# Side-chain replacements in a minibinder against a polymer-forming cytoskeletal protein

A phenylalanine flanked by two asparagines marked one strand of the site on the target, a polymer-forming cytoskeletal protein from Spirochaetota. The starting design was a 91-residue minibinder. All structures were predicted and all binding outcomes were computed from them, with nothing measured.

Target sequence: MNKKERPSFLDKVVTTFGPETNFNGNLNFKTSLKICGTFKGTIKTEGYLEISPEANVEAEIEAGTVKIAGILRGNINKSERAELINSAQMYGNITTKILKIEDGVIFQGECKMVK

Starting binder sequence: GEDEETLEFDFDLSPNPDDDKEPDKIVVGPFVPDPDDDGEYVATIKIYFYGQPPQIIVIKTNAPGTIPATQDGNILRLTIKIDPDDKYDDD

The two are predicted to dock like this:
Amino acid sequence: MNKKERPSFLDKVVTTFGPETNFNGNLNFKTSLKICGTFKGTIKTEGYLEISPEANVEAEIEAGTVKIAGILRGNINKSERAELINSAQMYGNITTKILKIEDGVIFQGECKMVK
Amino acid sequence: GEDEETLEFDFDLSPNPDDDKEPDKIVVGPFVPDPDDDGEYVATIKIYFYGQPPQIIVIKTNAPGTIPATQDGNILRLTIKIDPDDKYDDD
Repeated sequence: MNKKERPSFLDKVVTTFGPETNFNGNLNFKTSLKICGTFKGTIKTEGYLEISPEANVEAEIEAGTVKIAGILRGNINKSERAELINSAQMYGNITTKILKIEDGVIFQGECKMVK
Repeated sequence: GEDEETLEFDFDLSPNPDDDKEPDKIVVGPFVPDPDDDGEYVATIKIYFYGQPPQIIVIKTNAPGTIPATQDGNILRLTIKIDPDDKYDDD
């Protein structure tokens, strides 16, 4: 009865901040965003945030799902899912319900798993 | 209702206590087709502050659209309006 398709939000990352992006400030949005450039400040969303391998982000983050493949200095203060994938470098603390860390990741900080 | 999609990004441009200046100028370029990626569109936003290099946001989407922008003090709201291929009723 009941093959369910995966949630399509991963297929619908329609907005990317490209590599030339260089922004300092606080950002709030509801859907999906991929950051490929430089960002400093805070990021708050109930949706999906991806930090690409070329990105350099210094931020306090709340997200539904955050996937990190680049550099993050700062904290993930609230998330349902945090994924640190190959070549990611994270310096800070993570509070999340689900944490996935792949080989080759540098993570220096504490992780608090919540239910 | 409406069959456009609205992607709202709120930027607070004064995250530093010592940097409470409002921008001098905000230039919001239109979406243009990305010549390297068929079906994708690129817009460039530049935010100019006195005495600083401009901040740059390069936005890429997969549909044509517009980027109305409003500013209230230190808050820049970019509203990306994308004409979805349709709530299915446009084909």

Each mutant was made from the running best and compared with it. Replacements were always in the binder.

## 1. Phe9 and Asn62

Methionine in place of both Phe9 and Asn62 was predicted to be severely damaging. Binder Phe9 had rested against target Thr15, Phe17, Leu27, Phe29 and Leu33, while Asn62, in a loop, only grazed target Val14. The mutant could not be placed reliably on the target. Losing a rigid ring from that largely hydrophobic patch was a plausible, though unisolated, cause.

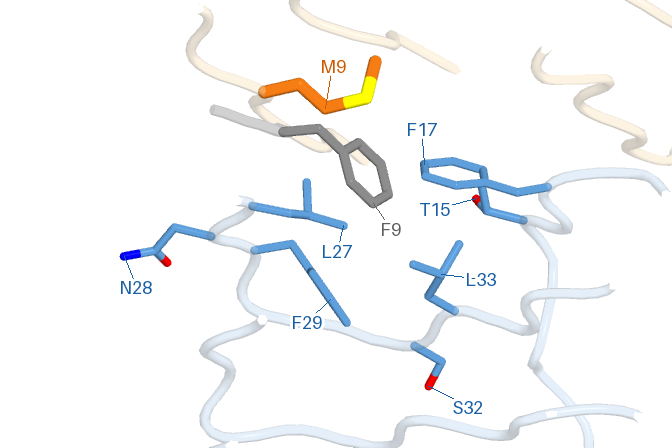
Methionine (orange) in place of Phe9 (gray), overlaid on the earlier pose, with target residues including Phe17, Leu27 and Phe29 in blue. Throughout, dashed lines are the polar contacts of just the one model drawn; the description keeps to bonds found in a majority of the models.

## 2. Phe11 and Ile59

With leucine in place of Phe11 and glutamine in place of Ile59, computed binding fell steeply. Binder Phe11 had covered target Phe17, Phe23 and Leu27, and Ile59 had met the same Phe17 from another strand. No trustworthy complex emerged, perhaps because a smaller side chain and a polar one together left that ring poorly covered.

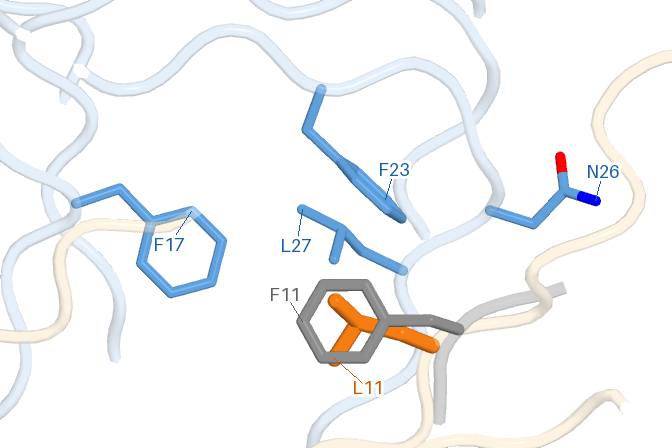
Leucine in place of Phe11, with target Phe17, Phe23, Asn26 and Leu27.

## 3. Leu7 and Lys60

Aspartate in place of Leu7, with tyrosine in place of Lys60, gave a large predicted gain. Leucine had simply leaned on target Thr31. Aspartate kept that contact and hydrogen-bonded to Thr31 and the backbone of target Lys30, Thr31 and Ser32, as suits a carboxylate beside a polar loop. Binder Tyr60 preserved lysine's backbone pairing with target Thr16 and added contact with Gly18, whose lack of a side chain can leave room for a ring. Either replacement could have driven the gain, and both entered the running best.

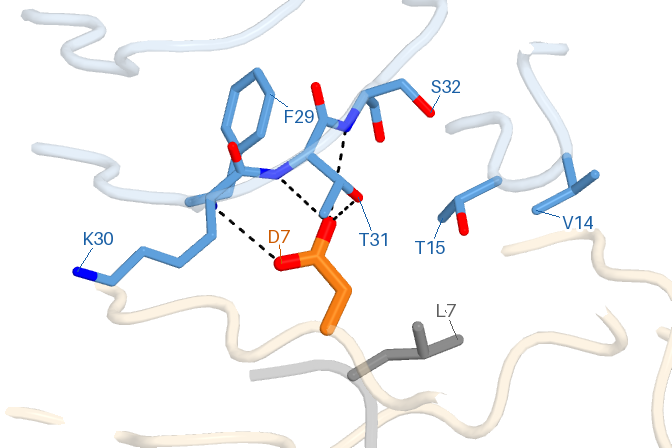
Aspartate in place of Leu7, with target residues including Lys30, Thr31 and Ser32.

## 4. Phe11 and Leu13

The mutant with valine in place of Phe11 and asparagine in place of Leu13 was expected to be a much weaker binder. Valine still reached target Phe23 but lost Phe17 and Leu27. Leucine had also lain against Phe23, whereas asparagine only brushed it and target Asn24. Both replacements thinned the hydrophobic cover, which probably explained the loss.

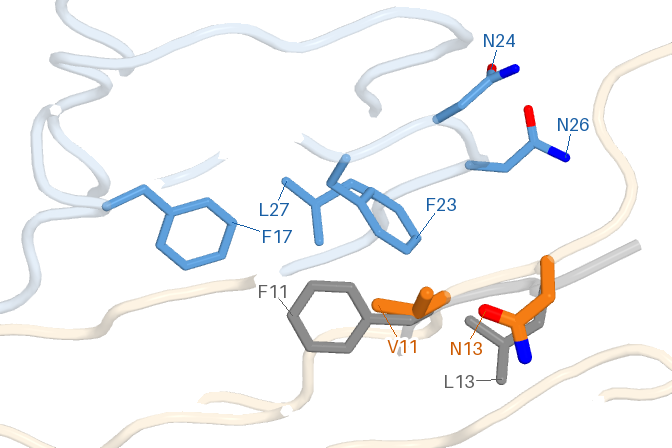
Valine in place of Phe11 and asparagine in place of Leu13, with target residues including Phe17, Phe23 and Leu27.

## 5. Asp7 and Leu13

Computed binding went down sharply with threonine in place of Asp7 and glutamate in place of Leu13. The binder settled differently, and Thr7 lay against target Leu27 and Phe29 without aspartate's hydrogen bonds to the loop. Glu13 lost target Phe23, an unfavorable neighbor for a charge. Binder Phe9 moved onto Phe23, leaving target Thr15, Phe29 and Leu33.

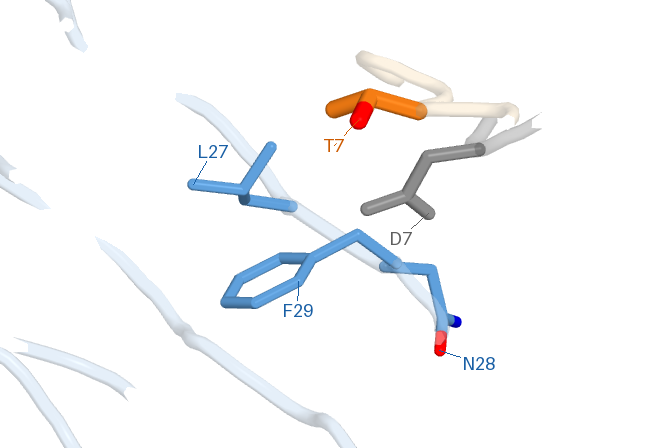
Threonine in place of Asp7, with the old binder overlaid on the new pose and target Leu27, Asn28 and Phe29.

## 6. Ile56 and Ile59

A large predicted loss followed glutamine in place of Ile56 and asparagine in place of Ile59. Their strand slid along the target, so the backbone of binder residue 56 paired with target Gly18 instead of Asn22. Asn59 hydrogen-bonded to target Val14 and Thr15, where isoleucine had touched Phe17. The new polar bonds apparently did not make up for the original register and packing.

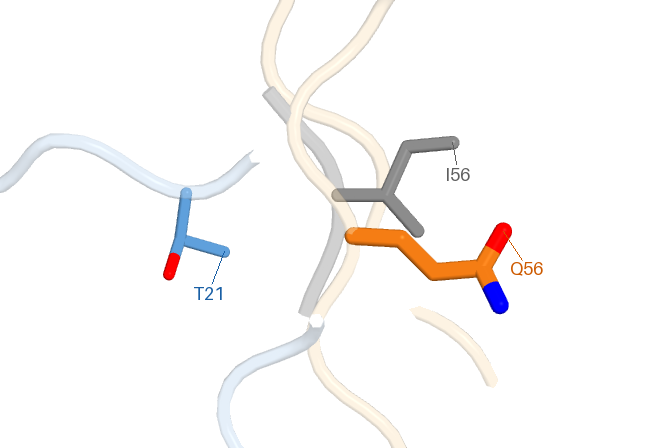
Glutamine in place of Ile56, with the old binder overlaid on the new pose and target Thr21.

## 7. Glu8 and Phe9

Proline in place of Glu8, with threonine in place of Phe9, was predicted to be damaging. Glutamate's light touch on target Asn28, Phe29 and Lys30 disappeared, and Thr9 traded the ring's hydrophobic patch for a hydrogen bond to target Thr31. The binder moved, bringing its Phe11 into part of the vacated patch, and its Asp10 lost backbone pairing with target Asn28. Proline, which has no backbone NH, may also have disturbed the strand.

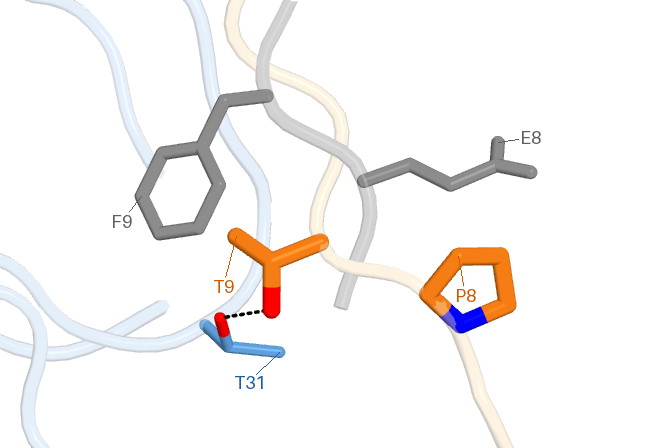
Threonine in place of Phe9 and proline in place of Glu8, with the old binder overlaid on the new pose and target Thr31.

## 8. Asn62 and Ile75

Proline in place of Asn62, with lysine in place of Ile75, was predicted to be advantageous. In the running best, Asn62 had no lasting partner, but proline settled against target Val14, a nonpolar match for its ring. Binder Tyr60 also gained packing with target Glu20. Neither residue at position 75 held a target contact, making proline the likelier contributor, though it was never tested alone. Both replacements were kept.

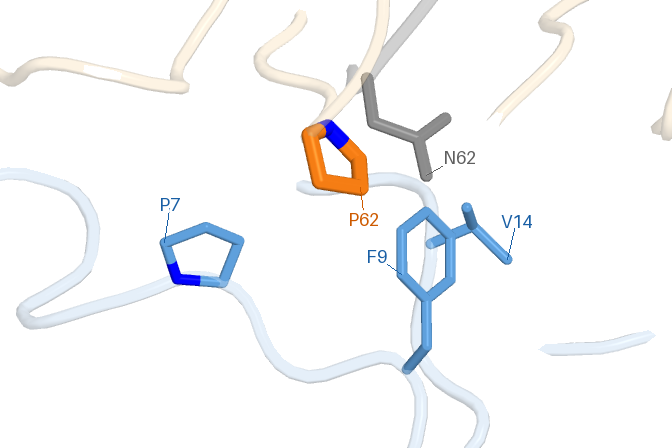
Proline in place of Asn62, with the target's Pro7, Phe9 and Val14.

## 9. Tyr60

Asparagine in place of Tyr60 sent computed binding far down. Tyrosine had paired with the backbone of target Thr16, lain over Gly18 and Glu20, and hydrogen-bonded to Glu20. Asparagine paired with target Val14 instead, and binder Ile56 and Val58 lost their backbone bonds to target Asn22 and Gly18. This single replacement suggested that the larger side chain helped keep the strand in register.

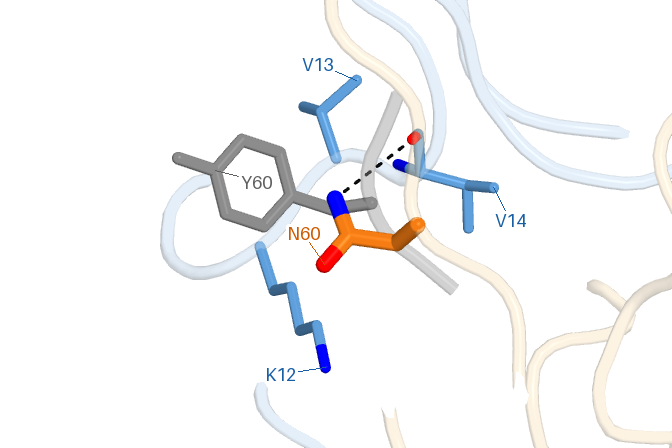
Asparagine in place of Tyr60, with the old binder overlaid on the new pose and target Lys12, Val13 and Val14.

## 10. Phe11 and Ile56

With tryptophan in place of Phe11 and valine in place of Ile56, the design was expected to be a far weaker binder. Tryptophan retained target Phe23 but lost Phe17 and Leu27, perhaps because its larger ring could not sit between them. Val56 kept the backbone pairing with target Asn22, while binder Tyr60 lost its packing against target Glu20.

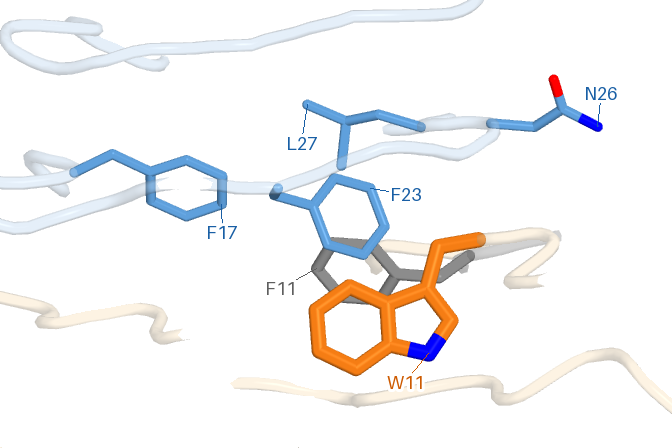
Tryptophan in place of Phe11, with target Phe17, Phe23, Asn26 and Leu27.

## 11. Asp37 and Ile56

Phenylalanine in place of Asp37, with leucine in place of Ile56, was predicted to be tolerated, with binding about level. Binder loop position 37 had no persistent target contact before or after. Leu56 paired with target Asn22 as isoleucine had, consistent with a role played mainly by the backbone. The running best stood.

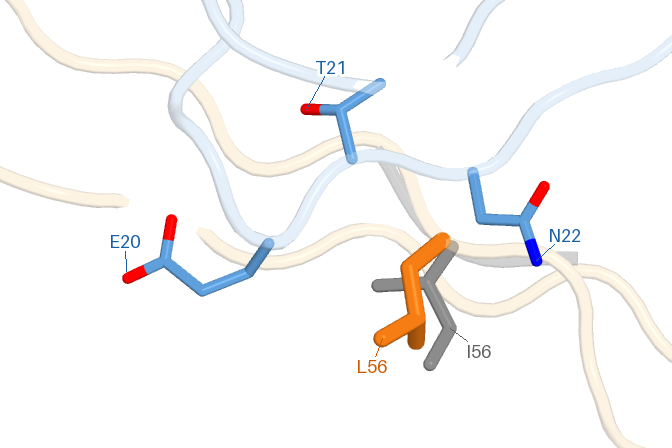
Leucine in place of Ile56, with target Glu20, Thr21 and Asn22.

## 12. Phe9 and Asp10

Leucine in place of Phe9 and glutamate in place of Asp10 produced a heavy predicted loss. In the repositioned binder, Leu9 met target Val13, Thr15 and Thr31, abandoning Leu27, Phe29 and Leu33. Glu10 lacked aspartate's backbone pairing with target Asn28. Binder Phe11 again moved toward the vacated patch, leaving target Phe23, which hinted that the patch favored an aromatic ring.

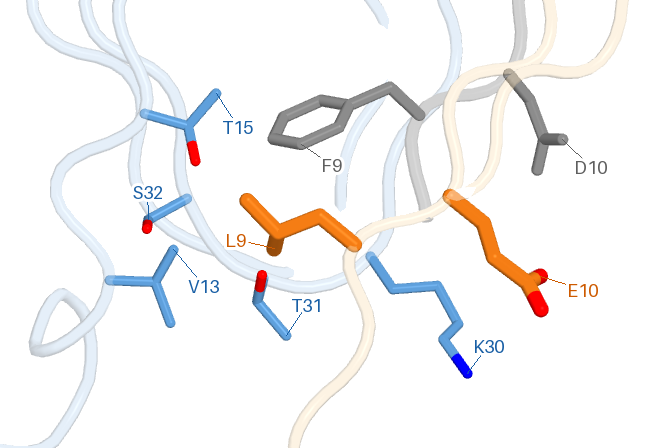
Leucine in place of Phe9 and glutamate in place of Asp10, with the old binder overlaid on the new pose and target residues including Val13, Thr15 and Thr31.

## 13. Glu5 and Ile56

Computed binding was essentially unchanged by alanine in place of Glu5 and valine in place of Ile56. Neither residue at binder position 5 engaged the target consistently, and Val56 retained the pairing with target Asn22. Valine's apparent harmlessness here pointed to tryptophan as the problem in mutant 10. Neither replacement was kept.

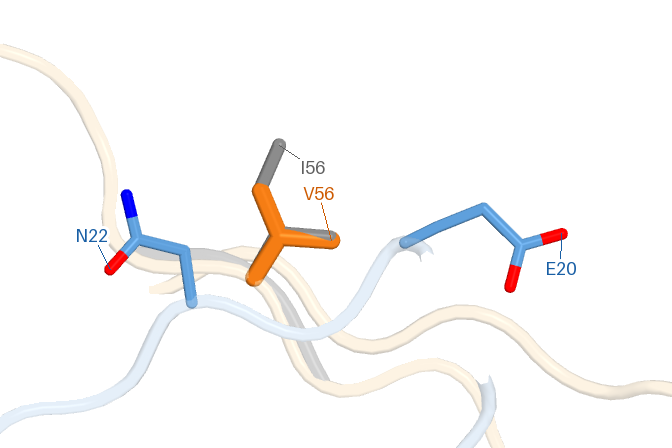
Valine in place of Ile56, with target Glu20 and Asn22.

## 14. Asp12

Glutamate in place of Asp12 was expected to give a stronger binder. It kept aspartate's backbone pairing and packing with target Asn26 and added a further hydrogen bond to it, which the extra methylene may have brought within easier reach. Elsewhere, binder Asp7 gained a bond to target Thr15 and binder Phe9 regained target Phe17, although binder Ile47 lost target Phe23. This mutant became the running best.

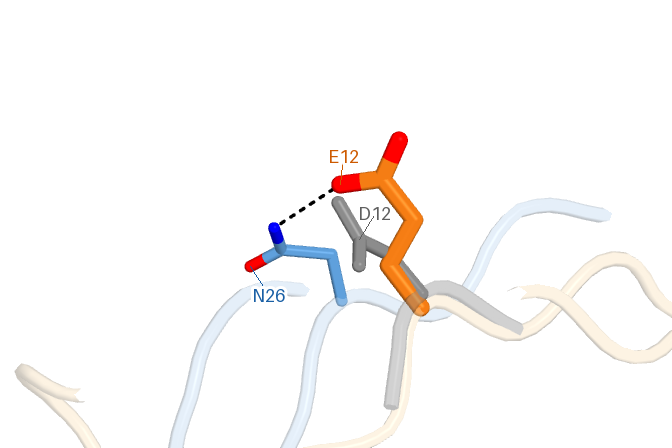
Glutamate in place of Asp12, with target Asn26.

## 15. Thr70

Valine in place of Thr70 made no appreciable difference to computed binding. Neither side chain maintained contact with the target from this binder strand, so exchanging a hydroxyl for a methyl probably mattered little. The running best remained.

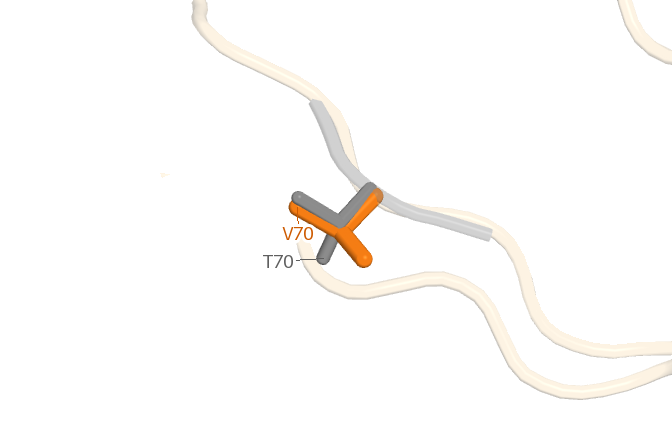
Valine in place of Thr70, with no target residue close enough to draw.

## 16. Thr61

Computed binding went down with valine in place of Thr61. Threonine had skimmed target Val14, and valine skimmed Val14 and Thr15. The binder nevertheless moved, and its Asp7 lost the hydrogen bonds to target Thr15 and Thr31. The faint local contacts did not explain this rearrangement.

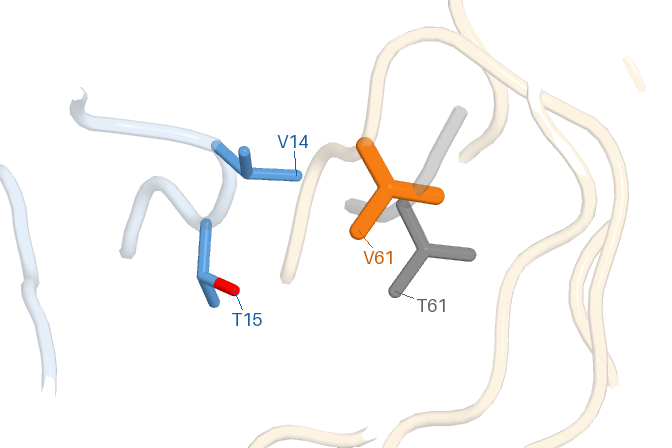
Valine in place of Thr61, with target Val14 and Thr15.

## The final design and what the predictions favored

Mutant 14 was the best overall, carrying Asp7, Glu12, Tyr60, Pro62 and Lys75. It had a confidently modelled interface and was expected to be a much stronger binder than the start.

Final binder sequence: GEDEETDEFDFELSPNPDDDKEPDKIVVGPFVPDPDDDGEYVATIKIYFYGQPPQIIVIYTPAPGTIPATQDGNKLRLTIKIDPDDKYDDD

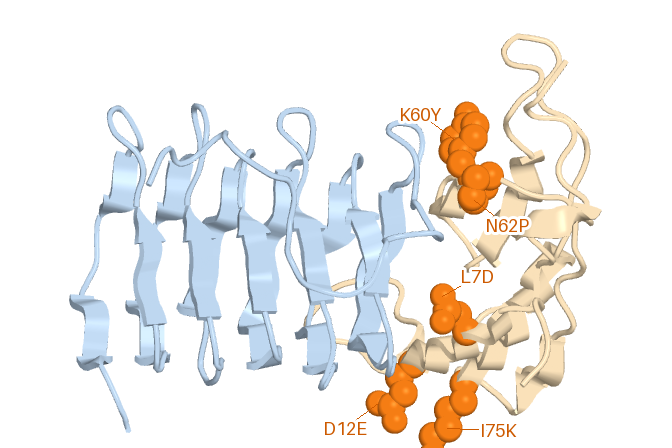
The final complex, with the target pale blue, the binder pale orange and side chains that differ from the start as orange spheres.

The predictions favored two binder strands paired with the target's backbone, one along target Asn26 and Asn28, the other along Thr16, Gly18 and Asn22. Hydrophobic side chains carried the space between them: binder Phe9 and Phe11 against the patch around target Phe17, Phe23, Leu27 and Phe29, supported by binder Leu13, Ile57 and Ile59.

At the margins, they favored aspartate at binder position 7 beside target Thr31, glutamate at 12 beside Asn26, tyrosine at 60 over Gly18 and Glu20, and probably proline at 62 against Val14. Position 56 accepted isoleucine, leucine or valine, and the replacements at 5, 37 and 70 appeared neutral.

The changes to avoid were giving up phenylalanine at binder position 9 or 11, even for tryptophan at 11, and putting polar residues at 13 or 59, although that evidence came from paired replacements. Asparagine at 60 and valine at 61 each lowered computed binding on their own.